The target was the protein with UniProt accession Q9ZU90.

Target sequence: MKTELEEEEEEEWRSVHEVLLIVLPYLHSLFELLSMIRVSRSLRDAIRDETALWTKLVIEPPLSSRLTDDILSEFSSKSAGKLKTLILRQCLMVTNKGLRRVVDANPLITKIIVPGCSGLTPEGIMECVESLSKNNHKLETLHINGVNGFTKQHLSALYTYLSSEGTIDLEVCPKCDEVRMIPSCSRESCNQKQRKCRGCWLCIPRCAECAVCLVGSDTESQEAACGNDDVLCLECWLVLPKCRFCNKPYCTNHSSRRHEIAITDAASRPSFECEACYYRAGTNPYEVDYQI

Starting minibinder sequence: TDQERINDYMQEANELQDEGNYELAVLMFFLAIFISREHNDKTMVAQIYNRMATLFSQMGNHELAIWWYRFALDVATELGDQETIQDVRDELERIKSQHE

Modelled complex:
Amino acid sequence: MKTELEEEEEEEWRSVHEVLLIVLPYLHSLFELLSMIRVSRSLRDAIRDETALWTKLVIEPPLSSRLTDDILSEFSSKSAGKLKTLILRQCLMVTNKGLRRVVDANPLITKIIVPGCSGLTPEGIMECVESLSKNNHKLETLHINGVNGFTKQHLSALYTYLSSEGTIDLEVCPKCDEVRMIPSCSRESCNQKQRKCRGCWLCIPRCAECAVCLVGSDTESQEAACGNDDVLCLECWLVLPKCRFCNKPYCTNHSSRRHEIAITDAASRPSFECEACYYRAGTNPYEVDYQI
Amino acid sequence: TDQERINDYMQEANELQDEGNYELAVLMFFLAIFISREHNDKTMVAQIYNRMATLFSQMGNHELAIWWYRFALDVATELGDQETIQDVRDELERIKSQHE
């Protein structure tokens, strides 16, 4: 029979284990998982042994900047071929070959979400999707916005590999006839079936933060720090933090591009510098604030 | 209520962190993060990111501490939360001076 001290240890372990079981299904990013692994050997072992966690692999900043094809293969191998959802955000070092290795090792994948992975091409995506289509397997979700060069022929072929309710985040723009992402607009007047604002980012000026169209009599666009002539509606511009030097904000999706600066007096608020202002002041590779 | 649950998790996590029970502290912080994200409470999210960063700094894992501080700074900057921004900057400078 267990002693009172052993019962207390089991109760404490059960409490940690009970909380862990509650938390684990909601941990999505690899960074969050790796953070927990570094807390204790007990958490590392529990996370390693929980195979359900590894049916979904999410890699995003900051880890995405370190992710090579070989490292991607290493982390995906933890699923033991049971990976279903692959999300790679801004993984610039991942190539067509790296993605193909993961797909070939994981024939159950139904969701591929790869925004900002500029090392991928339409042909690489096509090869991965074709490989997954074997044995009547159907892809449910394909988010490839940011991969350049998709054509109508690519899009048509991709839909033959998807399930009947499968989605691709690209479509033929009704304004320019090119394959583009077409944002939805939250303006009440645009929710009607008129679809006057239906078009890609190149055809319809839109707020970089909320995607509302900036066409019409009472819309003023504000310049964003994001680059590429990105603009904001006045409402988003007013609430977003601004660069100390040019007074331009980043949209939320680009907020990681901020360069935080030391505050030396009260007149130097707000707290960040955008990339354009940072690099215009000069390039100094030895002033990287937070290298480990 | 969910706000009371967030506050209870944060209080317990802080106490556990002070006791050096980092396993439970991290788990309690993640419980608070989950509820805070569901309610879009970015102020609380930034505070929890800051606490997570201090936890890893206390453990000597400065690489993770710096990245959790960066997450806190991103959210606090979006909000214009100057108190959190200053706190995070002070901690980042402290870590850098220890490694210089």

Nothing here was measured in an experiment; all structures and binding outcomes are computational predictions.

## Candidate 1: two leucines

The first candidate made the changes M52->L/R70->L, in binder helices 3 and 4. Neither original residue had a steady contact with the target. Modelled in complex with the target, the variant seemed about as good a binder as the starting design, which remained the baseline.

Neither leucine engaged the target. Elsewhere, binder T77 and Q82 gained hydrogen bonds to target R258 and S271, respectively, without evident benefit.

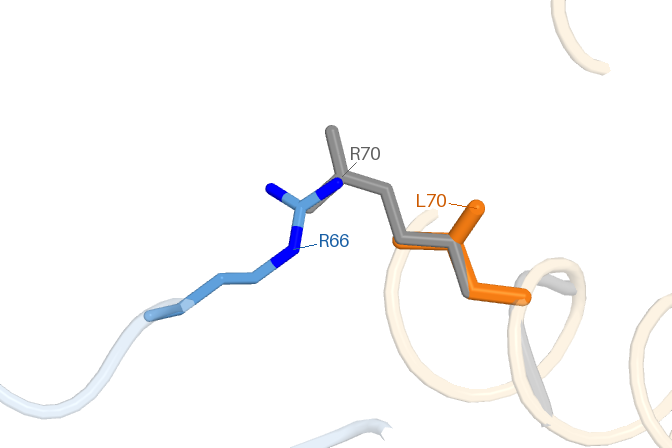
R70->L near target R66, with the old side chain in gray, the new one in orange and the target residue in blue. Here and below, any dashes link polar atoms that lie close in one sampled model; only those that persist from model to model count as bonds in the text.

## Candidate 2: an acid on helix 5

Next came M52->L/Q82->D. Binder Q82 only grazed target I263 and R269. Following these changes, the target was predicted to be bound about as well as by the baseline, so neither was kept.

The shorter, negatively charged aspartate merely brushed target P270, apparently trading one marginal contact for another.

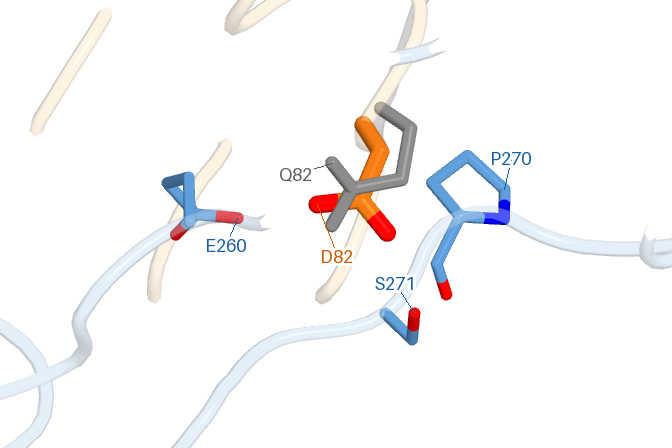
Q82->D with target E260, P270 and S271.

## Candidate 3: a ring on helix 5

M52->L/Q86->F paired the same leucine with the replacement of a glutamine that lightly touched target I263. Benchmarked against the baseline, the variant ranked about equally for predicted binding and was set aside.

F86 found no steady partner. An aromatic ring generally needs a surface to lie against, and this one seemed to lack it.

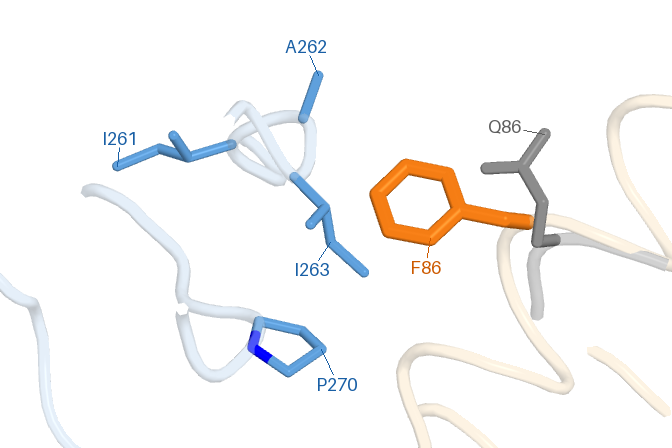
Q86->F with target I261, A262, I263 and P270.

## Candidate 4: methionine on helix 2

I33->M/M52->L replaced two residues with no lasting target contact. The pair seemed to enhance predicted affinity slightly, and the candidate became the baseline.

The longer, flexible M33 just reached target E32, L52 still made no steady contact, and binder L27 gained packing against target V23. A small adjustment in packing may have helped, but the contacts offered no firm explanation.

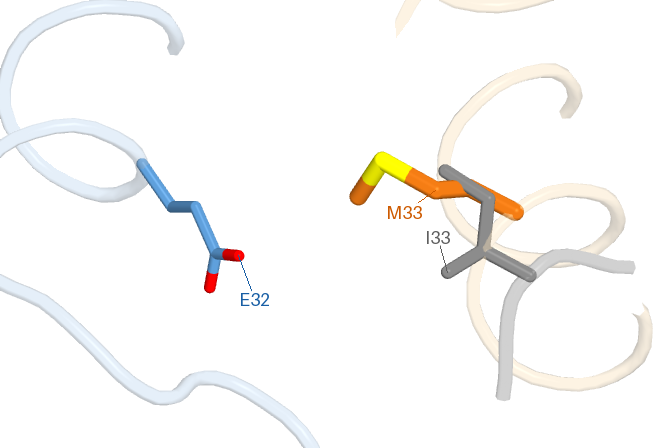
I33->M beside target E32.

## Candidate 5: a shorter acid

M33->I/E78->D restored the isoleucine and shortened a helix 4 glutamate that skimmed target P241 and R258. Once these changes were made, the binder was expected to grip about as tightly as the baseline, which stayed in place.

D78 formed a salt bridge with target R258. However, target E260 lost a hydrogen bond from binder T77 and packing from binder R89, possibly cancelling the gain.

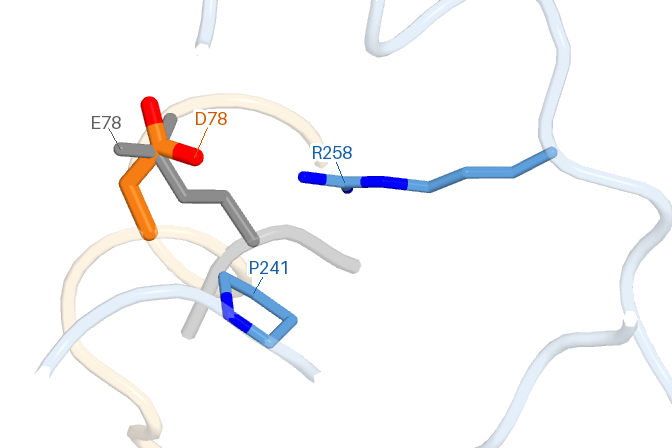
E78->D with target P241 and R258.

## Candidate 6: changes across three helices

This candidate combined E23->W/F34->I/E78->M/Q82->Y/R89->H. On helix 2, E23 lay against target V16 and hydrogen-bonded to S40, while F34 rested on target V23, Y26 and L27. Binder E78 and Q82 made only glancing contacts, and R89 formed a salt bridge with target E260. In the model, the variant appeared to be a far weaker binder than the baseline and was dropped.

It could not be placed reliably on the target. Disrupting a hydrogen bond, aromatic packing and a charge pair together was a plausible cause, though no single change could be blamed.

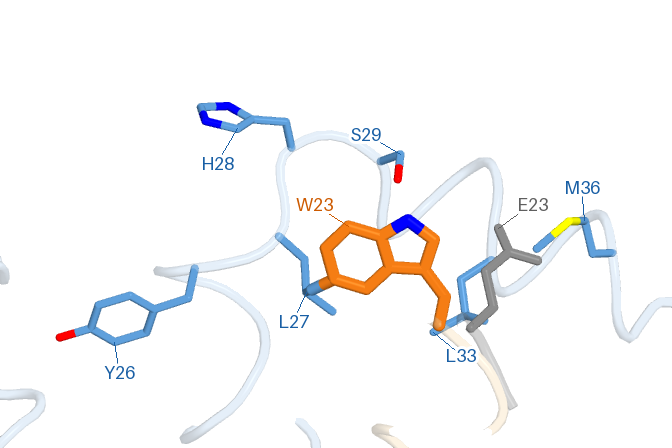
E23->W with target Y26, L27, H28, S29, L33 and M36.

## Candidate 7: tyrosine on helix 4

M33->I/D74->Y replaced residues that brushed target E32 and R258, respectively. After these changes, the target was predicted to be held about as well as before, and the baseline stood.

Y74 settled against target P61 and P62, as aromatic rings often do with prolines. Binder E63, though, lost its salt bridge to target R66, and binder R70 came close to that same positive charge. These shifts may have offset the added packing.

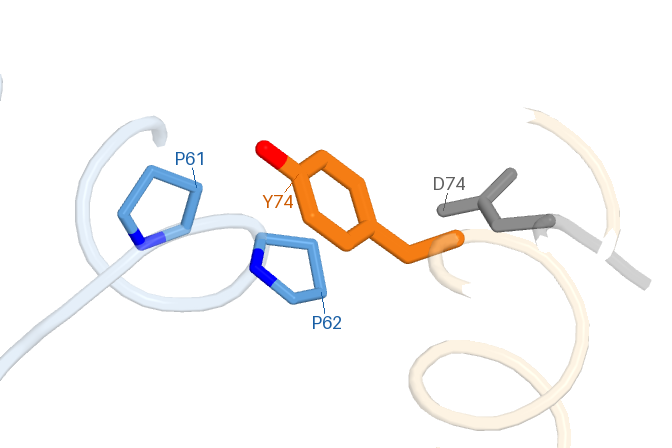
D74->Y beside target P61 and P62.

## Candidate 8: the loop after helix 3 and beyond

In M33->L/M59->L/N61->E/R70->Q/K96->E, the only firm contact at stake was between M59, on helix 3, and target V39. Binder M33 grazed target E32, loop residue N61 grazed target R38, and R70 and K96 had no steady partners. Compared with the baseline, the variant ranked slightly higher for predicted binding, and all five changes were carried forward.

L59 kept the V39 contact, while E61 packed against target R38 and formed a salt bridge with it. That charge pairing was a likely contributor, although it was not tested alone and binder E63 lost its bridge to target R66.

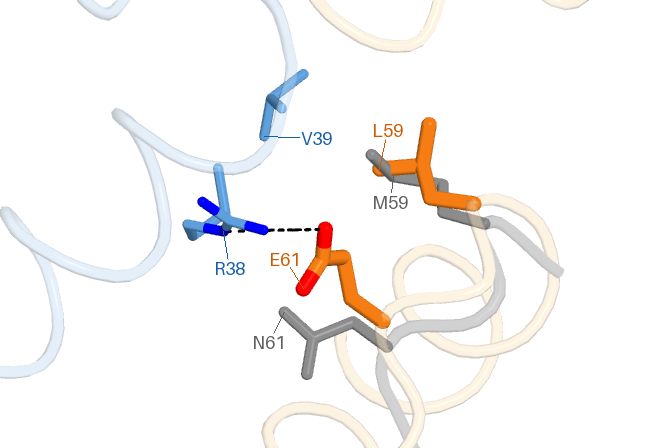
M59->L/N61->E with target R38 and V39.

## Candidate 9: phenylalanine and lysine

L59->F/R89->K altered the leucine on target V39 and the helix 5 arginine paired with target E260. The changes seemed to diminish predicted affinity slightly and were not kept.

F59 still touched V39, but K89 let go of E260, and binder E61 lost its salt bridge to target R38. Binder E12 and E19 also approached the target's own E12. Fewer charge pairs and more repulsion could account for the decline.

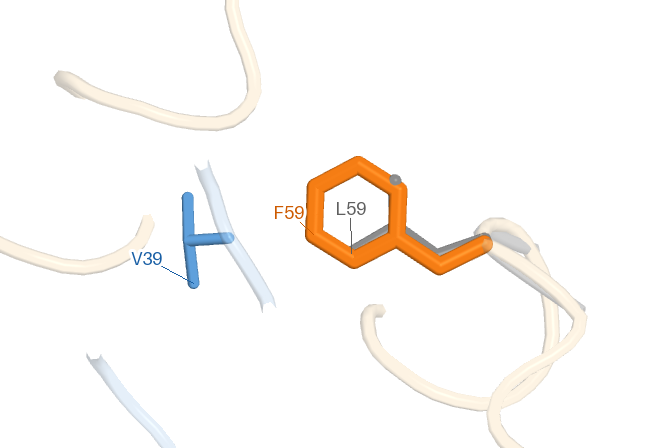
L59->F beside target V39.

## Candidate 10: glutamine and tryptophan

R37->Q/L59->W replaced a helix 2 arginine, salt-bridged to target E32, and again enlarged the residue on target V39. With both changes made, the binder was expected to grip far more loosely than the baseline, which was retained.

Neutral Q37 only brushed target H28. W59 stayed on V39, but the binder shifted, its V26 leaving V39 and its E61 losing the bridge to target R38. The missing charge, the bulky ring or both could have been responsible.

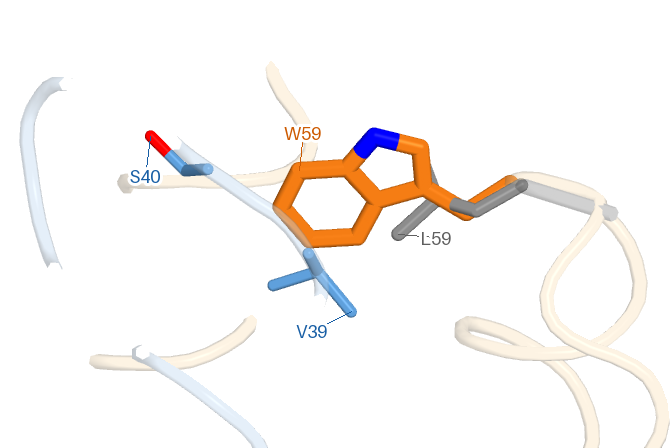
L59->W with target V39 and S40.

## Candidate 11: aromatics on helix 4

L64->F/W67->Y changed two residues that shared target F31, with L64 also touching target R38 and W67 target P62. Modelled with the target, the variant looked like a stronger binder and became the baseline.

F64 kept leucine's partners and added target L34 and S35, suggesting that it filled the space more completely. Y67 preserved the ring contacts and hydrogen-bonded to target R66. Either change, or both, may have supplied the gain.

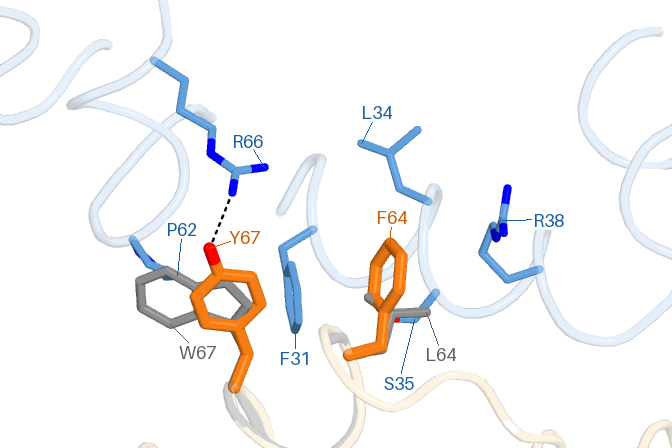
L64->F/W67->Y with target F31, L34, S35, R38, P62 and R66.

## Candidate 12: helices 2 and 4 together

Next was V26->I/L31->Y/F64->Q/W68->K. Binder V26 and L31 rested on target V39 and V23, respectively. F64 and W68 both covered target F31 and S35, with W68 hydrogen-bonding to the serine. Following these changes, the target was predicted to be bound far worse than by the baseline, and the candidate was discarded.

No trustworthy binding arrangement emerged. Replacing two rings with polar side chains probably undermined the packing around target F31, though the larger helix 2 residues might also have interfered.

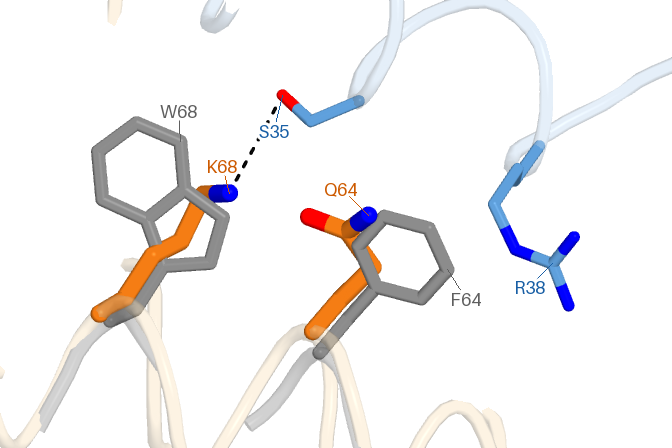
F64->Q/W68->K with target S35 and R38.

## Candidate 13: scattered positions

Of the residues changed in R5->E/L16->Q/I35->R/F71->L/Q86->L, only F71, on helix 4, had steady contacts, with target F31 and P62. Set against the baseline, the variant ranked slightly higher for predicted binding and replaced it.

L71 kept both partners, suggesting that a ring was unnecessary there, and L86 grazed target I263. Binder L31 gained contact with target V19, and binder Y67 with target L63. A subtly closer fit may have helped, but it could not be traced to one change.

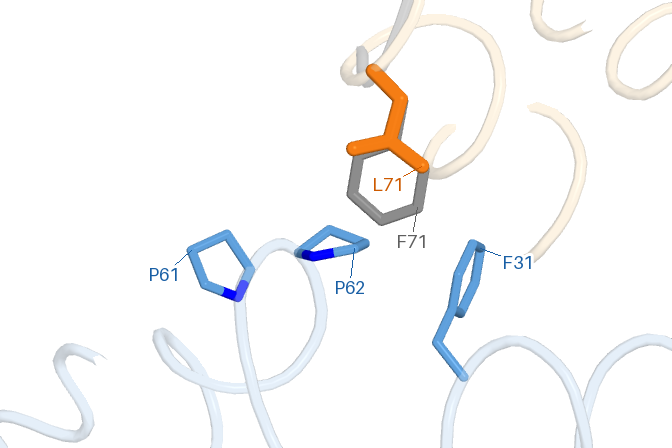
F71->L with target F31, P61 and P62.

## Candidate 14: replacing two tyrosines

Y22->L/Y67->K changed a helix 2 tyrosine that skimmed target V39 and the helix 4 tyrosine lying against target F31, P62, L63 and R66. The pair seemed to leave predicted affinity intact, and the baseline was unchanged.

L22 still skimmed V39. K67 lost the packing and hydrogen bond with R66 but kept the other partners, presumably through the hydrocarbon portion of its side chain.

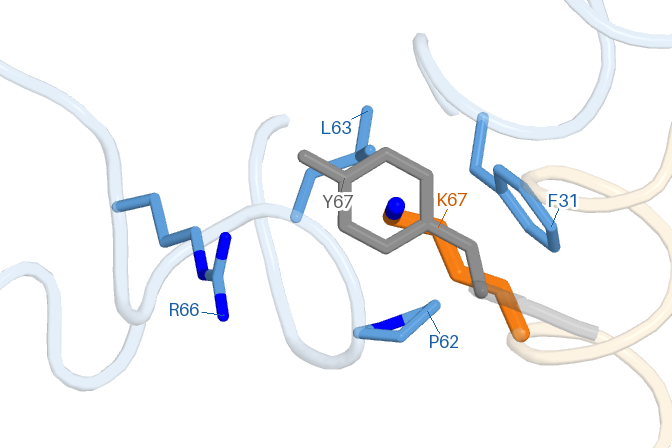
Y67->K with target F31, P62, L63 and R66.

## What the predictions favored

Candidate 13 was the best design overall. It also carried the changes from candidates 4, 8 and 11, with position 33 ending as leucine, and ranked far above the starting design for predicted binding.

Final sequence: TDQEEINDYMQEANEQQDEGNYELAVLMFFLALFRSREHNDKTMVAQIYNRLATLFSQLGEHEFAIYWYQLALDVATELGDQETILDVRDELERIESQHE

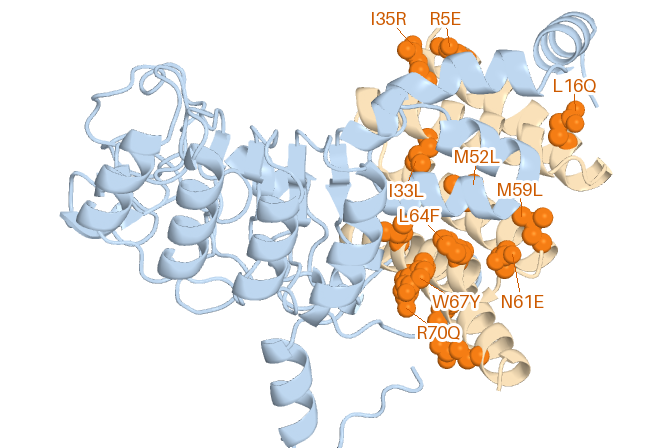
The final complex, with the target in pale blue, the binder in pale orange and side chains that differ from the start as orange spheres.

The predictions favored a broad hydrophobic contact. On binder helix 2, L24, L27, M28, F30, L31 and F34 covered a target surface including V16, V19, V23, Y26 and M36. Binder V26, F56 and L59 gathered around target V39. On helix 4, F64, Y67, W68 and L71 surrounded target F31. The best design had rings at 64 and 68, while 67 and 71 tolerated nonaromatic side chains that preserved most of the packing.

Complementary polar groups completed the interface. Binder R37 paired with target E32, binder E61 and E63 with target R38 and R66, and binder E23 hydrogen-bonded to target S40.

The predictions disfavored combinations that put an aromatic at binder position 59, made 64 and 68 polar, or replaced E23, F34, R37 or R89, although none of these changes was tested alone. They favored adding contacts while preserving the main packing, and a new salt bridge or ring contact brought little when interactions were lost elsewhere.